# Minibinder substitutions against a mycobacterial HTH araC/xylS-type protein

The target is an HTH araC/xylS-type domain-containing protein from Mycobacterium sp. ACS1612, possibly one domain of it.

Target sequence: MQEIVYRVLRSDQGGRLLALACQATTHPVGAAVAYIDAHLPAPLRGDALAARVCLSPSSFSRVFRETTGCGPYQYVKEARLNRARHLLDDGRCTVADAAHQVGYVSVSNFIKAFRRRFGTTPGDYANAHPFRHAS

Starting binder sequence: SRIDEIESRLIAIEDYMMAGDAPSRLLFILMRSTFSLAKENQSIIENSSSKEARKKASETLEEALELLEDIISEIEEALQ

All structures and binding outcomes here are computed, and none comes from an experiment.

## 1. L67F

L67F, in binder helix 3, is predicted to destabilize the complex greatly. Leu67 rests against target Gln13, Arg16 and Leu17, whereas the phenylalanine candidate cannot be placed reliably. The rigid ring may be too bulky for this site. The starting design remains the baseline.

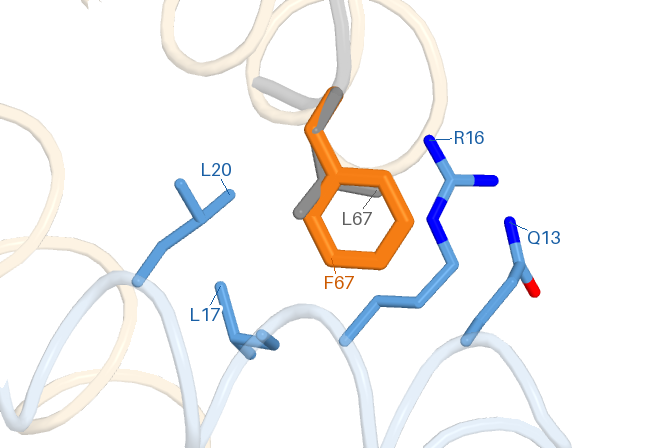
L67F near target Gln13, Arg16, Leu17 and Leu20, with the old side chain gray, the new one orange and target residues blue. Here and below, any dashes link polar atoms that lie close in one sampled model; a bond that most other predictions lack is treated as absent in the text.

## 2. Y16L and L67Q

With Y16L in helix 1 and L67Q, predicted affinity is lower, and neither is kept. Binder Leu16 preserves the tyrosine's contact with target Met1, but Gln67 trades leucine's three partners for target Leu20. Binder Met31 and Thr34 also lose interactions with target Leu17. A polar side chain may loosen this hydrophobic cluster, though the substitutions are not separated.

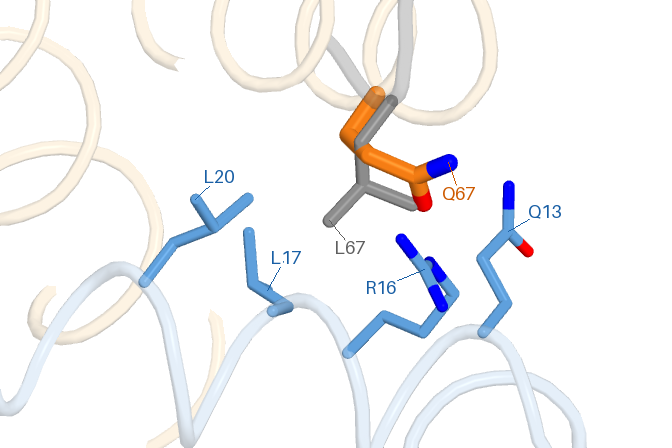
L67Q with target Gln13, Arg16, Leu17 and Leu20.

## 3. A53R

A53R, in helix 3, leaves predicted affinity about the same. Alanine touches target Thr68, while arginine finds no lasting partner. Elsewhere, binder Glu40 gains a hydrogen bond to the target Thr25 backbone. The alanine contact appears dispensable, but the baseline stands.

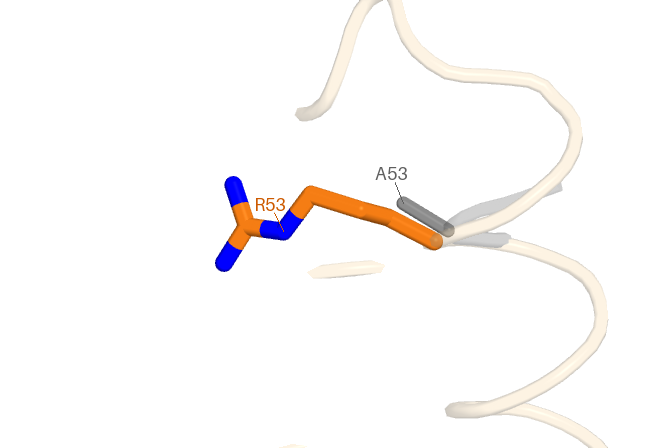
A53R, with the old binder superimposed on the new pose and no target residue near enough to draw.

## 4. N47F and A78I

Combining N47F in helix 2 with A78I in helix 3 is computed to be unfavorable. Binder Asn47 lies against target Tyr75 and Ala79 and hydrogen-bonds to Asn82; phenylalanine maintains none of this. Binder Ile78 keeps alanine's contact with target Ile4 and adds Met1. The loss at position 47 plausibly outweighs that gain, and both are discarded.

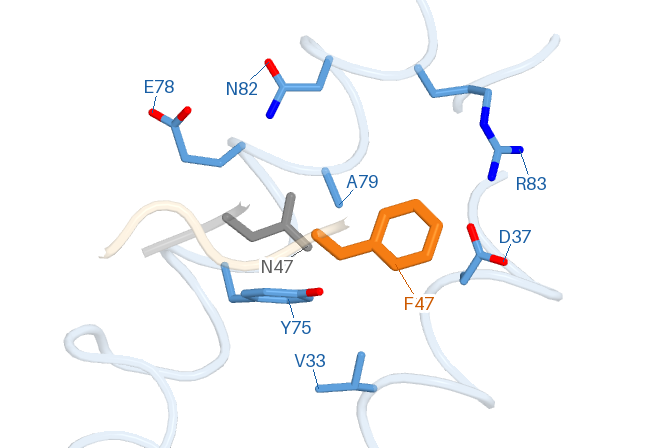
N47F among target residues including Tyr75, Ala79 and Asn82.

## 5. D21S and P23E

D21S, in a loop, and P23E, in helix 2, together make little difference to predicted stability. Binder position 21 only grazes the target with either residue, and position 23 exchanges target Tyr6 for Leu9. Binder Glu40 again bonds to the target Thr25 backbone. This edge seems tolerant, and the baseline is unchanged.

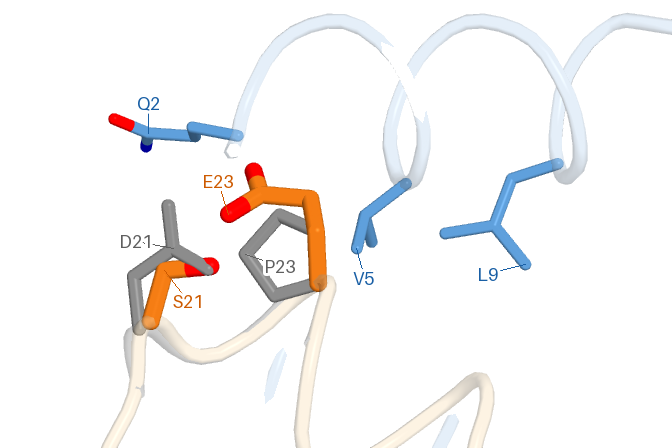
P23E and D21S near target Gln2, Val5 and Leu9, with the old binder superimposed on the new pose.

## 6. S50N

The loop substitution S50N is computed to be neutral and is not adopted. Serine and asparagine are both small and polar, and both touch target Gly69, so the interface changes little.

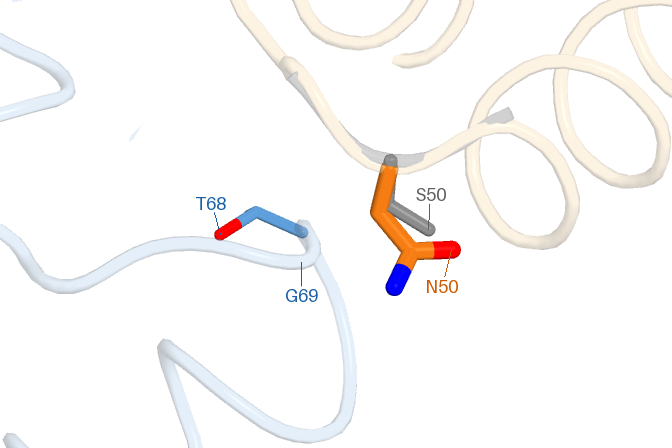
S50N beside target Thr68 and Gly69.

## 7. L30D and L37R

Predicted affinity is lower with L30D and L37R, both in helix 2. In the baseline, Leu30 covers target Leu17 and Ala21, and Leu37 covers target Leu20, Gln23 and Ala24. The candidate has no dependable binding arrangement and is dropped. Burying charges against this largely nonpolar surface is probably costly, although either substitution could be responsible.

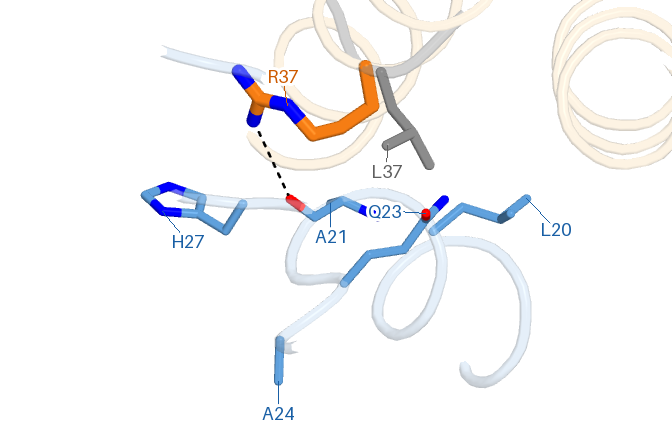
L37R with target Leu20, Ala21, Gln23, Ala24 and His27.

## 8. M31W

M31W, in helix 2, is predicted to destabilize the complex. Methionine fits against target Leu17, but tryptophan only brushes it, and the binder shifts. Binder Ser36, Glu40 and Ile75 gain contacts, while Pro23 loses target Tyr6. The large ring apparently cannot reproduce the fit of flexible methionine, which is retained.

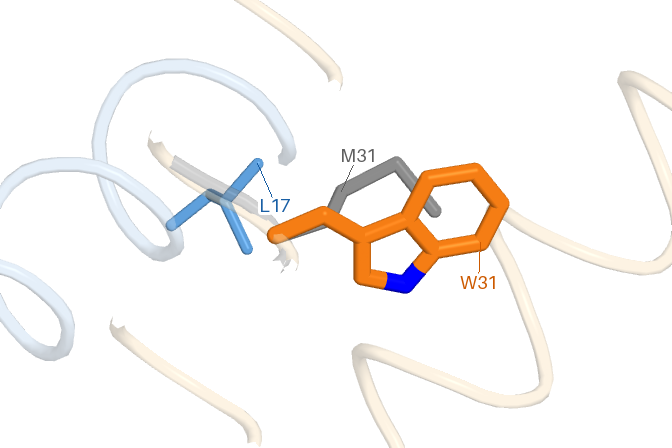
M31W near target Leu17, with the old binder superimposed on the new pose.

## 9. S33W and T34W

The helix 2 pair S33W and T34W is computed to be highly unfavorable. Binder Ser33 sits against target Ala21, while Thr34 contacts target Leu17 and Leu20 and hydrogen-bonds to the Leu17 backbone. With two tryptophans, no credible complex emerges, suggesting that the helices lie too close for one or both rings. Neither is kept.

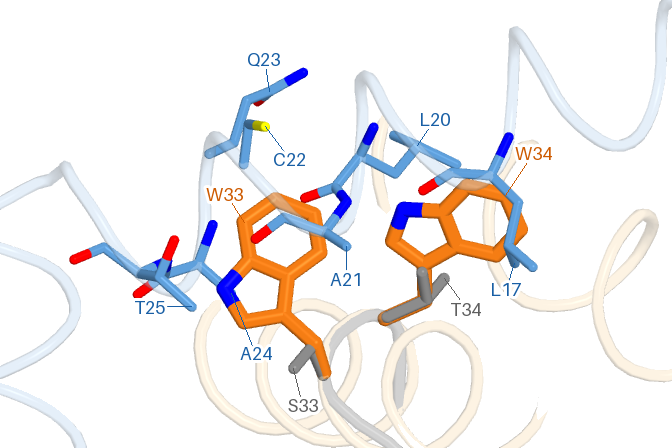
T34W and S33W near target Leu17, Leu20 and Ala21, with the candidate superimposed on the earlier pose.

## 10. E74Q

With E74Q in helix 3, predicted affinity is higher. Like glutamate, glutamine touches target Ile4 and hydrogen-bonds to Gln13, and binder Asp70 now bonds to that same target glutamine. Removing a charge near both Asp70 and the nonpolar target Ile4 may help. This candidate becomes the baseline.

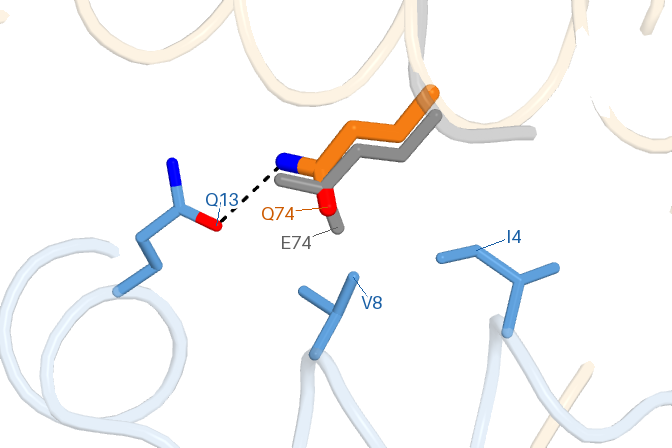
E74Q with target Ile4, Val8 and Gln13.

## 11. E40Q

E40Q, in helix 2, is predicted to stabilize the complex greatly. Glutamine preserves the contact with target Gly30 and adds a hydrogen bond to the target Ala24 backbone. Its amide can donate to a carbonyl, which charged glutamate cannot, and this likely contributes. Binder Leu30 and Ile44 also regain contact with target Ala21 and Thr68, respectively. The substitution joins the baseline.

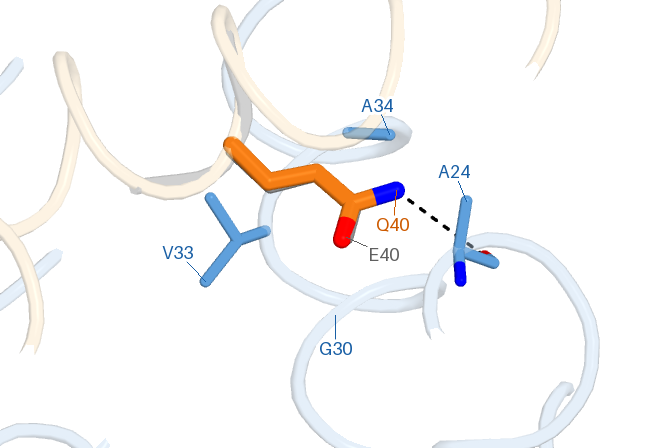
E40Q with target Ala24, Gly30, Val33 and Ala34.

## 12. E46D

Predicted affinity is essentially unchanged by E46D in helix 2. This position hydrogen-bonds to target Asn82 through the binder backbone, so side-chain length probably matters little. Glu46 stays.

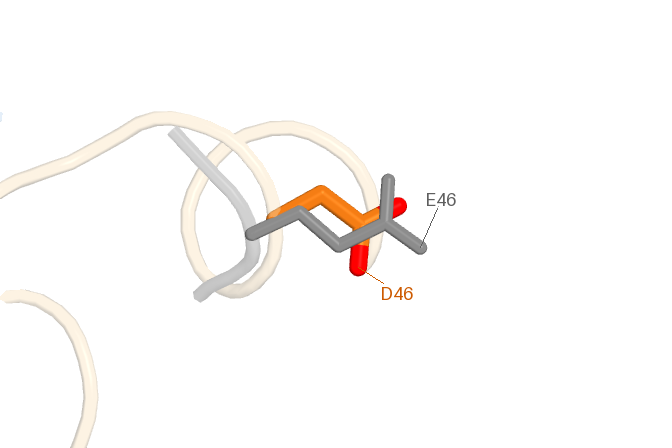
E46D, with no target residue near enough to draw.

## 13. P23E and N47F

Together, P23E and N47F give much lower predicted affinity. Binder Glu23 leaves target Tyr6 for Leu9 and a salt bridge with Arg10. Binder Phe47 merely skims target Thr68, giving up asparagine's contacts with Tyr75, Glu78, Ala79 and Asn82. Hydrogen bonds from binder Gln40, Ser43 and Glu46 also disappear. Because P23E was tolerated in candidate 5, N47F is the likelier cause. Both are set aside.

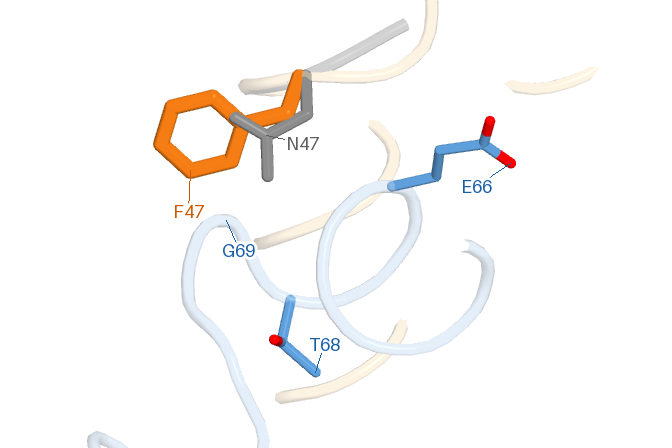
N47F near target Glu66, Thr68 and Gly69, with the old binder superimposed on the new pose.

## 14. D70S

D70S, in helix 3, has no appreciable effect on predicted stability. Serine hydrogen-bonds to target Gln13, with which aspartate has only marginal contact in this comparison. Either small polar residue seems adequate, and the baseline keeps Asp70.

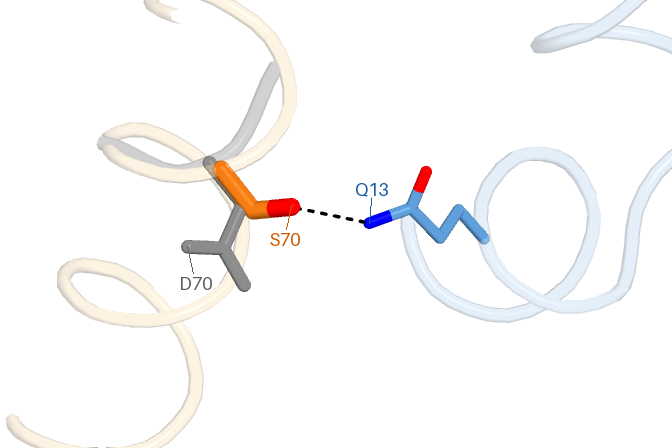
D70S beside target Gln13.

## 15. I11E and T60I

I11E in helix 1 and T60I in helix 3 are jointly computed to be favorable, and both enter the baseline. Binder position 11 has no persistent target contact before or after, and position 60 only grazes target Gln23. Binder Glu63 recovers its salt bridge with target Arg16. The substituted residues' own contacts do not explain the gain, and neither can be credited alone.

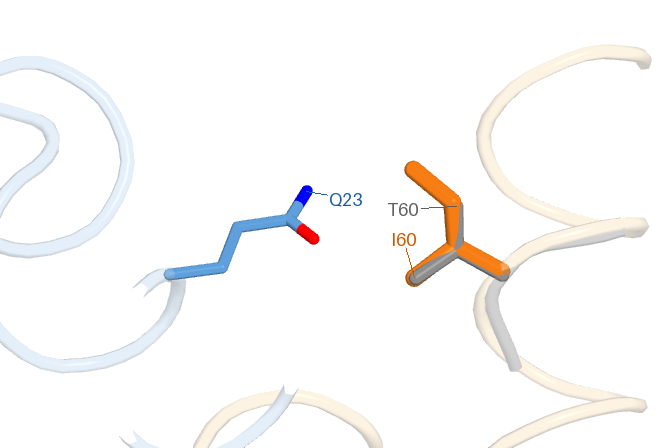
T60I beside target Gln23.

## 16. Q40L and I44F

Q40L with I44F, both in helix 2, is predicted to destabilize the complex severely. Leucine still touches target Gly30 but cannot make glutamine's bond to Ala24. Binder Phe44 keeps target Thr68 and adds Thr67, but loses both the packing and the backbone hydrogen bond with Tyr75. Binder Ser43 and Asp70 each lose a hydrogen bond, while Asp21 gains target Gln2. The added nonpolar surface apparently cannot replace these bonds, so the baseline holds.

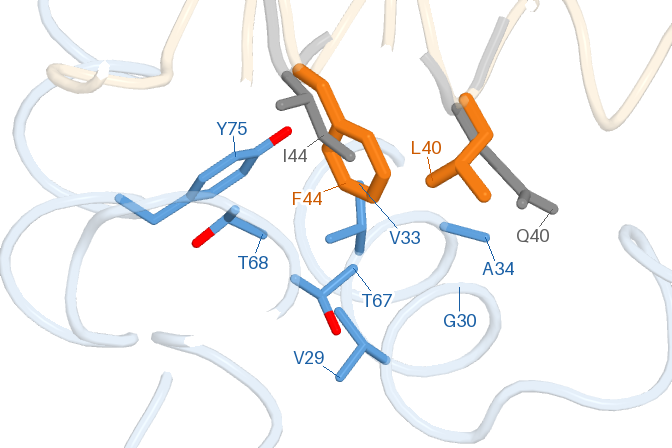
I44F and Q40L among target residues including Gly30, Thr67, Thr68 and Tyr75.

## 17. L67D

L67D is computed to be unfavorable and is not retained. Aspartate forms a salt bridge with target Arg16 but abandons leucine's contacts with Gln13 and Leu17. Binder Glu63 loses its own bridge to that arginine, and binder Met31 and Gln74 lose target Leu17 and Ile4, respectively. Taken with the phenylalanine and glutamine candidates, this suggests that the site needs both leucine's shape and its hydrophobicity.

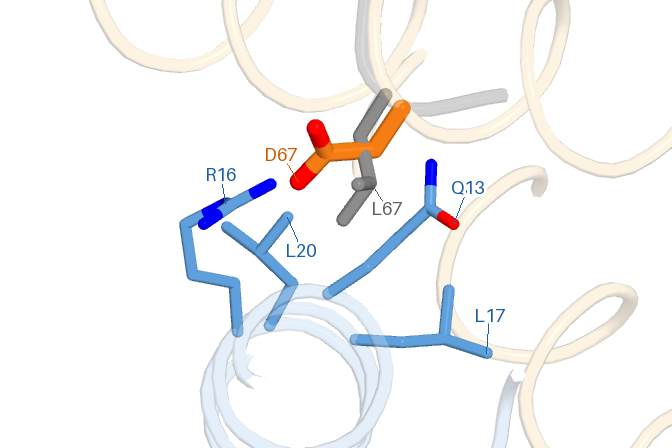
L67D with target Gln13, Arg16, Leu17 and Leu20.

## 18. N47F

For N47F alone, predicted affinity is far lower, and the baseline is kept. The ring contacts target Tyr75, Ala79, Asn82 and Arg83, but the hydrogen bond to Asn82 is gone. Binder Ser43 loses bonds to target Asp37 and Tyr75, and binder Ile44 loses target Thr68. All three Phe47 candidates are consistent with a small amide supporting this polar network.

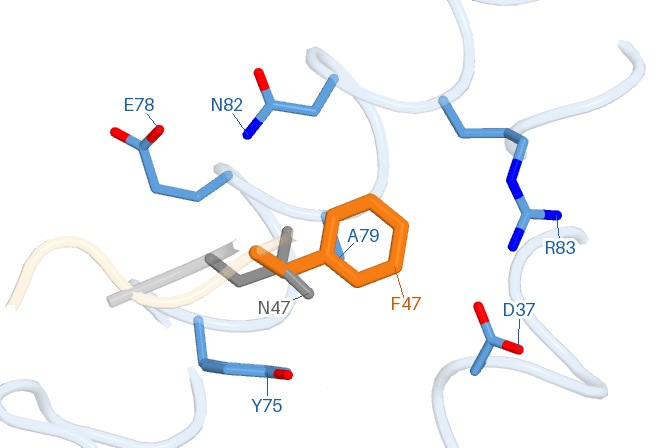
N47F with target Asp37, Tyr75, Glu78, Ala79, Asn82 and Arg83.

## Final design and target preferences

The best design is candidate 15, carrying I11E, E40Q, T60I and E74Q. Its interface is modelled with confidence, and its predicted affinity is much higher than the starting design's.

Final binder sequence: SRIDEIESRLEAIEDYMMAGDAPSRLLFILMRSTFSLAKQNQSIIENSSSKEARKKASEILEEALELLEDIISQIEEALQ

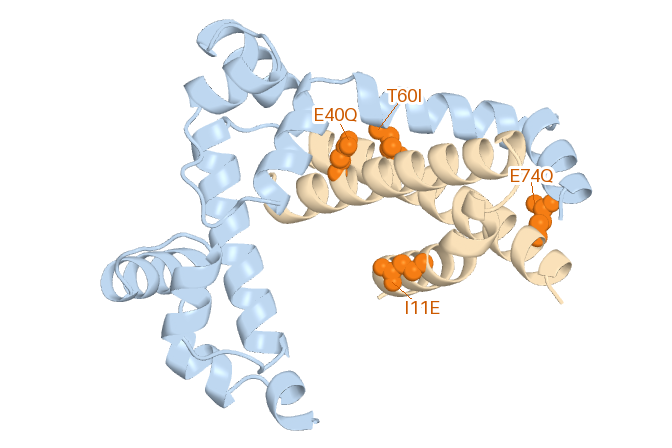
The final complex, with the target pale blue, the binder pale orange and the substituted side chains as orange spheres.

The predictions favor medium-sized nonpolar side chains at binder Leu30, Met31, Leu37 and Leu67, and compact ones at Ser33 and Thr34, against the target helix bearing Leu17, Leu20, Ala21 and Ala24. Binder Leu27 and Ile71 extend this patch toward target Val8, though neither was varied.

Around that core, they favor neutral hydrogen-bonding groups: binder Gln40 for the target Ala24 backbone, Gln74 for target Gln13, and Ser43 and Asn47, with Ile44 between them, for the region of target Asp37, Tyr75 and Asn82. Binder positions 46, 50, 53 and 70 tolerate the substitutions tried.

The predictions disfavor large aromatic rings or charges in the closely fitted core, and nonpolar replacements for the hydrogen-bonding amides, even when these create new contacts.